User: How does a nanobody hold on to a helical surface where many acidic side chains lie beside methionines, tryptophan and a few basic residues? The target is a bacterial starvation-inducible DNA-binding protein.

Target: MLDNTNRLCVDAIARALADTHMLYMKAHNFHWNVEGPQFQALHAMFEEQYTDLAEASDELAERIRALGAYAPGTSAEFAKLATVRETEGRLSATEMLSETVKDYETVAETLRAGIAQADDAGDDVTAGMLTDRLEWHDKAAWMMRAMLA

Starting nanobody: QVQLQESGGGLVQAGGSLRLSCAASGRTFSDRAMGWFRQAPGKEREFVAAVRKISGITYYADSVKGRFTISRDNAKNTVFLQMNSLKPEDTAVYYCAGIKFAPFLSLPLGWDYWGKGTQVTVSS

Structure prediction before any mutation:
């Protein structure tokens, strides 16, 4: 049985994992479906992003395991935990970028909450992992905002 | 205190080969990918190749696909660029780079660590 400190950290990581997986699926979708004059750049960008998001999912899930808990791993579990919503409808390239920026800002809030929890628990490893993800999402959002300007 | 140190540059005849190496050192070095950029005089620094640390997935600029091969040794934090079938247009300073977090591998703007560069000159 997990102690309360570890349980709260596991819950925080699980929310980050669920959001990260949802972003992975969305970036994959956008990679397949993007069209228009920015196709070459956006096709490559979404592939690079979903690749990083997949690697991040593995790291987050394995941290949950290291804390002695079972990682969520099904679509239903992720949908329940995630704050990122699935894409609805067919999006233009500009809409894909805008949605992704908004989603990355949403995940940044999930990550900030998880960092605060890990700090309260004295779990430096979890806090560091989530801080690294926050930096990634802030950098990605900034660069995509520049593309929308 | 992170240092990236390139080696293996030099003068080579067109059609020849060179192998570049770059070792990263420093206690705070942390990367998700390493790669190579190049810059010819009067031109912007351009992406050449990158390789991800964990998955090993590689990326290449169109101008070098099929001629260059990137690889890495994760235990040594070292990246290699095998350059075959070299052309005069490949003449440039080649920069090793490392990136902790980047949504865009092909743009130099987001890369965190840079070497000083090594000259590659391809004569006709």
């Amino acid at each position: 049985m997990l102690d309360n400190t570890n349980r709260l950290c596991v819950d925080a990581i699980a929310r980050a994992l669920a959001d990260t997986h949802m972003l992975y699926m969305k970036a994959h979708n956008f990679h397949w479906n993007v069209e228009g004059p920015q196709f070459q750049a956006l096709h490559a960008m979404f592939e690079e992003q979903y690749t990083d998001l997949a690697e991040a999912s593995d790291e987050l899930a394995e941290r949950i395991r290291a804390l002695g808990a079972y990682a969520p791993g099904t679509s239903a579990e992720f949908a329940k935990l995630a704050t990122v919503r699935e894409t609805e409808g067919r999006l233009s390239a500009t809409e894909m970028l805008s949605e992704t920026v908004k989603d990355y800002e949403t995940v940044a809030e999930t990550l900030r909450a998880g960092i605060a929890q890990a700090d309260d628990a004295g779990d430096d490893v979890t806090a560091g992992m989530l801080t690294d993800r926050l930096e990634w999402h802030d950098k990605a959002a900034w660069m995509m905002r520049a593309m929308l300007a | 205190q992170v240092q990236l140190q390139e080696s293996g540059g030099g003068l080579v005849q067109a059609g020849g080969s060179l192998r570049l190496s770059c070792a990263a050192s420093g206690r705070t070095f942390s990367d998700r990918a390493m790669g190579w950029f190049r810059q010819a005089p009067g031109k912007e620094r351009e992406f050449v190749a990158a390789v991800r640390k964990i998955s090993g997935i590689t990326y290449y600029a169109d101008s070098v696909k099929g001629r260059f091969t990137i690889s890495r040794d994760n235990a040594k934090n070292t990246v290699f660029l095998q350059m075959n079938s070299l052309k005069p247009e490949d003449t440039a300073v080649y920069y090793c780079a490392g990136i902790k977090f980047a949504p865009f591998l092909s743009l130099p703007l987001g890369w965190d660590y840079w070497g000083k560069g090594t000259q590659v000159t391809v004569s006709s």

Advisor: It must cover nonpolar surface while compensating any charged groups it takes out of water. All structures and binding effects described here are computed, not measured. Numbering is sequential along each chain and follows no antibody scheme.

User: What does F to L at position 101, in the binder's CDR3, do?

Advisor: F101 rests against target D132, E135 and W136, and its backbone hydrogen-bonds to K139. With leucine, predicted affinity decreases. L101 keeps only D132 and E135, suggesting that the aromatic ring is useful for reaching W136.

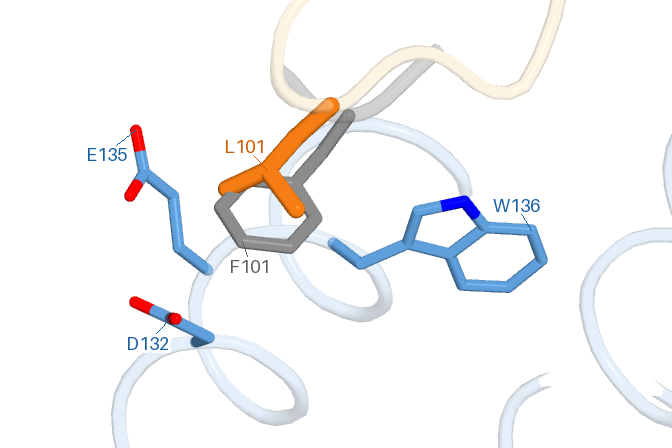
F to L at position 101, with the old side chain gray, the new one orange, and target D132, E135 and W136 blue. The close-ups each come from a single predicted structure, whose polar contacts are dashed; the text goes by what most predictions agree on, which may be fewer bonds.

User: And Y to N at position 59?

Advisor: This CDR2 tyrosine lies against target E48. The modelled interface deteriorates sharply, and the nanobody has no reliable placement. Asparagine may be too small to replace the ring.

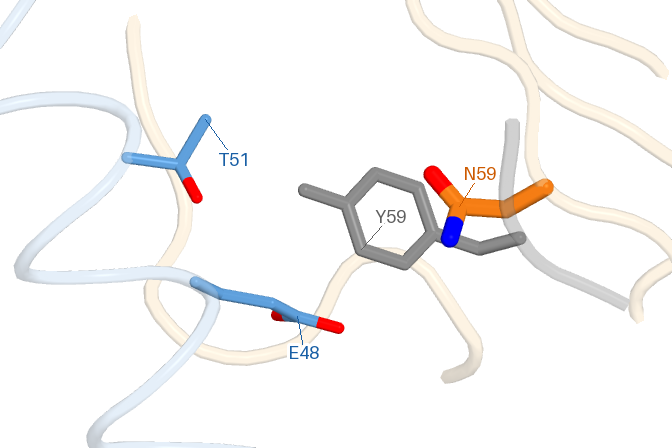
Y to N at position 59, with target E48 and T51.

User: What about R to Y at position 52?

Advisor: R52, in CDR2, forms salt bridges with target D52 and E55, touches T51 and hydrogen-bonds to the E48 backbone. The mutation is expected to hurt badly. No dependable complex emerges, plausibly because tyrosine cannot supply the charge that pairs with those acids.

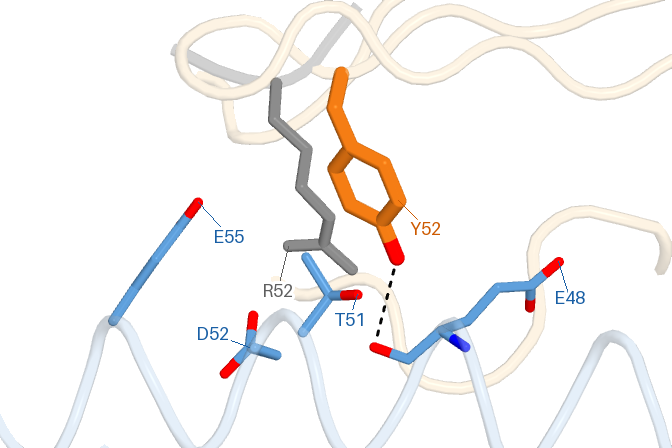
R to Y at position 52, with target E48, T51, D52 and E55.

User: How does L to W at position 109 fare?

Advisor: L109, in CDR3, touches target W142. Predicted affinity decreases. Tryptophan reaches both W142 and M143, so the contacts do not explain the loss.

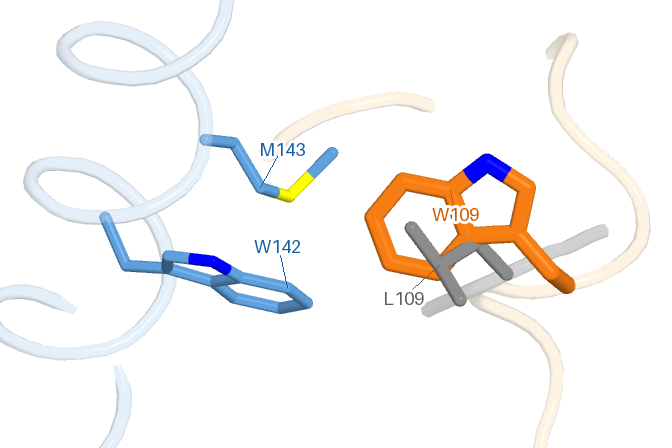
L to W at position 109, with target W142 and M143.

User: And I to R at position 54?

Advisor: I54, in CDR2, sits against target E55. The modelled interface improves, making this candidate the best design so far. R54 keeps that contact and adds salt bridges to D58 and E62. Matching these charges probably outweighs the contacts lost between binder Y59 and target E48, and between binder F101 and P103 and target K139.

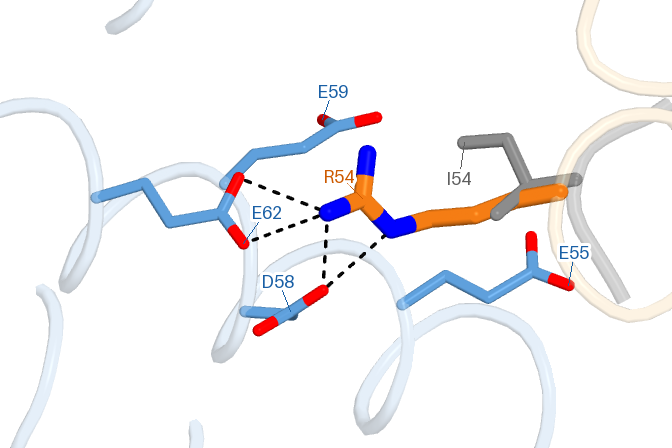
I to R at position 54, with target E55, D58, E59 and E62.

User: What about I to V at position 57 together with P to F at position 103?

Advisor: I57, in CDR2, only grazes target T51, while P103, in CDR3, meets Q49, W136 and A140. Predicted affinity increases, and both mutations carry forward. V57 settles against T51, and F103 contacts M45, Q49, A140, M143 and M144. Binder A102 and F104 gain backbone hydrogen bonds to target W136 and E48 respectively, while binder L109 leaves W142. Better nonpolar coverage may be responsible, but neither mutation can be credited alone.

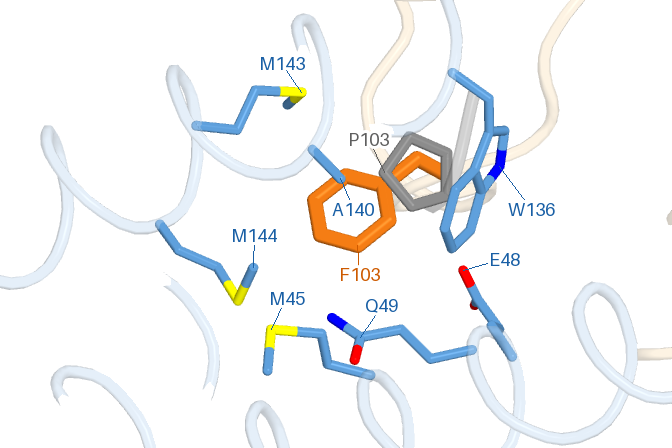
P to F at position 103, with target M45, Q49, W136, A140, M143 and M144.

User: And R to Y at position 32 with A to V at position 102?

Advisor: R32, in CDR1, forms salt bridges with target D52, E55 and E59, although it lies near the like-charged R133. A102 has its backbone bond to target W136. The pair is expected to hurt greatly, and no trustworthy arrangement results. Lost charge pairing, crowding at 102, or both could be the cause.

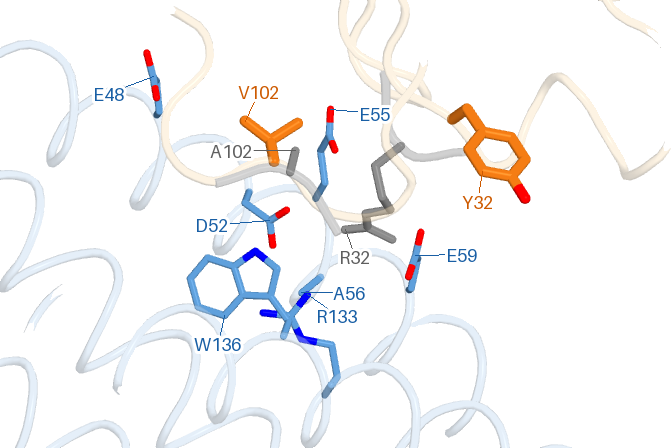
R to Y at position 32 and A to V at position 102, with target D52, E55, E59, R133 and W136.

User: What happens with G to L at position 110?

Advisor: This CDR3 glycine's backbone hydrogen-bonds to target K139. Predicted affinity decreases steeply. L110 touches M143 instead, binder F103 shifts from target M45 and Q49 toward W136 and K139, and binder A102 loses its bond. These shifts do not establish a cause, but a bulky nonpolar group may be poorly suited beside the lysine.

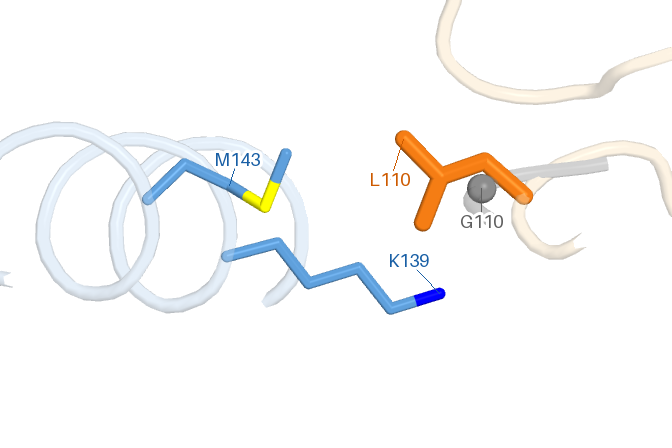
G to L at position 110, with target K139 and M143.

User: And F to K at position 101?

Advisor: In the best design so far, F101 covers target D132, E135 and W136. The modelled interface deteriorates markedly. Lysine forms salt bridges with both acids but loses W136, and other binder contacts with M45, M147 and K139 disappear. As with leucine, the missing ring seems to matter, and charge pairing does not compensate.

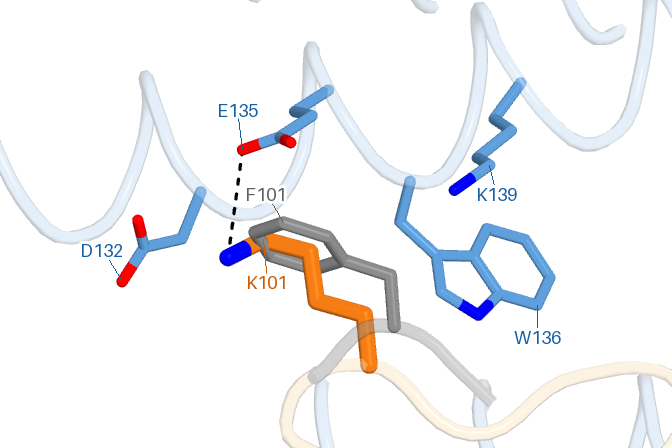
F to K at position 101, with target D132, E135, W136 and K139.

User: What about R to Y at both positions 32 and 52?

Advisor: Both arginines pair with target D52 and E55, and R32 also with E59. A large decrease in predicted affinity follows, with no credible placement. Removing two positive charges from this acidic patch is the likely reason. The mutation at 52 is damaging alone, so the share of 32 is unknown.

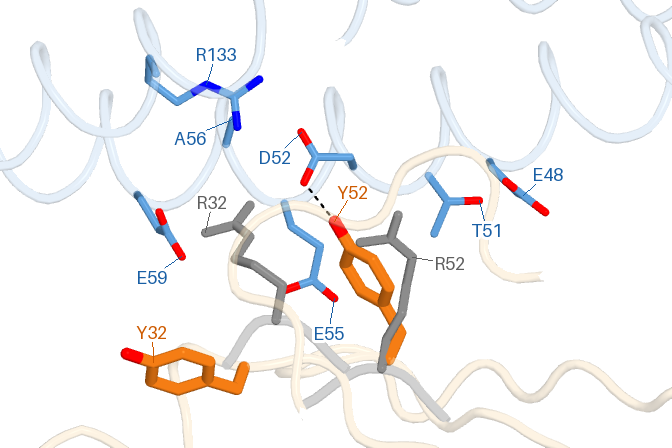
R to Y at positions 32 and 52, with target E48, D52, E55 and E59.

User: And R to S at position 54 with L to P at position 107?

Advisor: R54 here touches target E55 and bridges to E59 and E62, while L107, in CDR3, just brushes M143. Together the mutations are expected to hurt severely, leaving the complex uncertain. Serine gives up the charge and proline may distort the loop, but their effects cannot be separated.

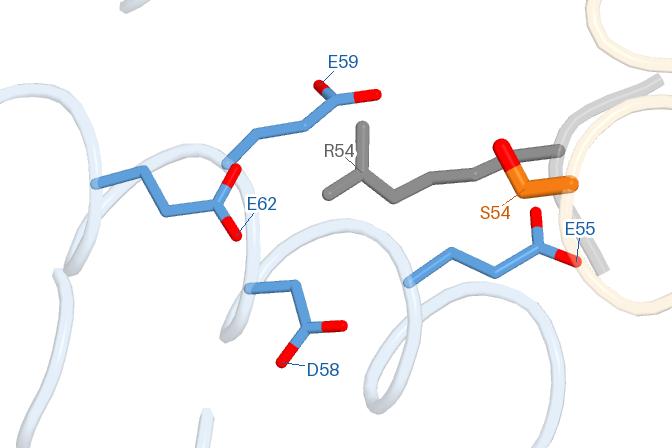
R to S at position 54, with target E55, D58, E59 and E62.

User: How does L to H at position 105 do?

Advisor: L105, in CDR3, leans on target E48 and hydrogen-bonds to it through the backbone. The modelled interface deteriorates. Histidine keeps both interactions and adds another hydrogen bond to E48, so the contacts leave this result unexplained.

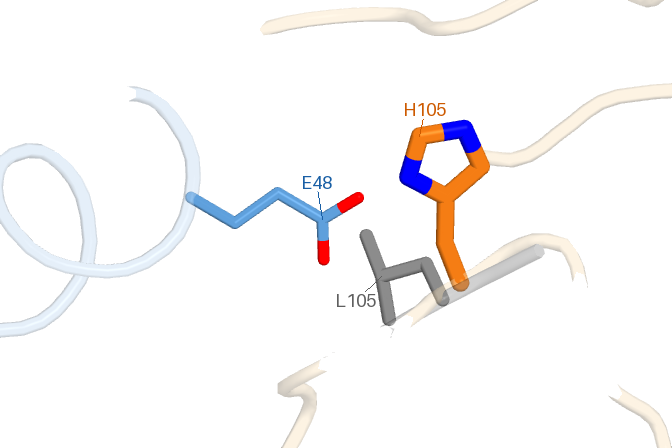
L to H at position 105, with target E48.

User: And A to D at position 102?

Advisor: A102 contributes its backbone bond to target W136. Predicted affinity decreases greatly, and no reliable structure shows new contacts. Aspartate may be too large here, or repelled by nearby target D52.

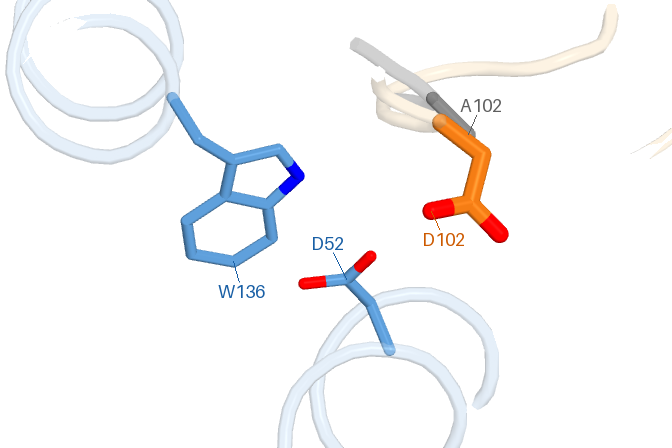
A to D at position 102, with target D52 and W136.

User: What about F to Y at position 103?

Advisor: F103 lies among target M45, Q49, A140, M143 and M144. This mutation is expected to hurt. Y103 contacts W136, K139 and M143 and hydrogen-bonds to K139, while binder F101 loses W136 and binder G110 loses its bond. The hydroxyl may be awkward in these largely nonpolar surroundings.

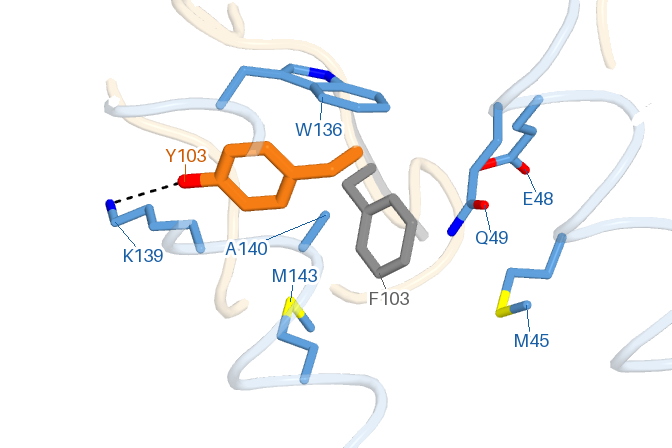
F to Y at position 103, with target M45, Q49, W136, K139, A140 and M143.

User: And G to N at position 110?

Advisor: G110 has its backbone bond to target K139. The modelled interface improves, and the mutation is kept. N110 trades that bond for contact with M143, while binder F103 leaves target M45, Q49 and A140 for W136 and K139. Leucine produces similar contacts with the opposite outcome, so asparagine's polarity may be the difference.

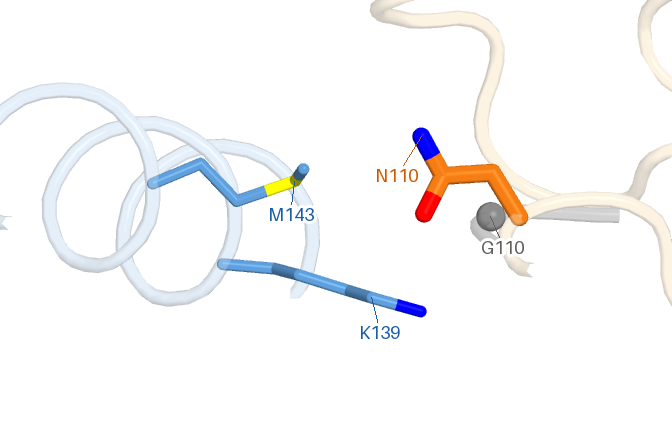
G to N at position 110, with target K139 and M143.

User: Which candidate is best overall?

Advisor: It combines I to R at position 54, I to V at position 57, P to F at position 103 and G to N at position 110. Its interface is modelled with confidence, and predicted affinity increases greatly over the start.

Final nanobody: QVQLQESGGGLVQAGGSLRLSCAASGRTFSDRAMGWFRQAPGKEREFVAAVRKRSGVTYYADSVKGRFTISRDNAKNTVFLQMNSLKPEDTAVYYCAGIKFAFFLSLPLNWDYWGKGTQVTVSS

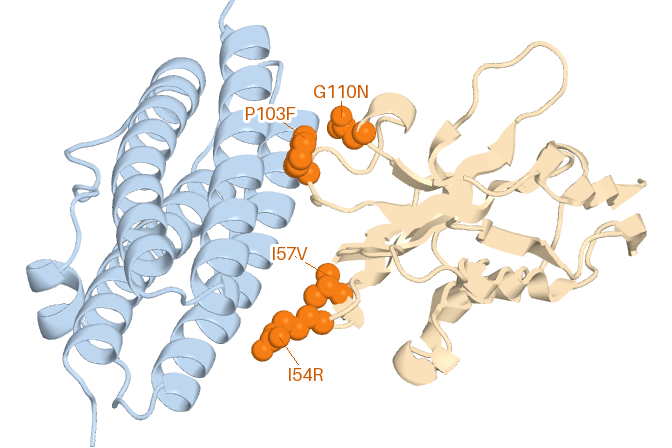
The final complex, with the target pale blue, the binder pale orange and the mutated side chains as orange spheres.

User: What does this target want from a binder?

Advisor: The predictions favor arginines at binder positions 52 and 54, facing the acids from target D52 to E62. Binder R32 joins them, though its contribution is never isolated. They also favor tyrosine at 59 and leucine at 105 against target E48, and phenylalanines at 101 and 103 around target W136 and M143. Binder F104, never varied, covers target methionines, and V57 meets target T51. Small alanine suits 102, and polar asparagine suits 110.

They argue against removing those arginines, replacing the rings at 59 or 101, or introducing aspartate at 102, tyrosine at 103, histidine at 105, tryptophan at 109 or leucine at 110. An added salt bridge or hydrogen bond is not enough by itself: positive charge is expected to help at 54, but to hurt where it replaces the ring at 101.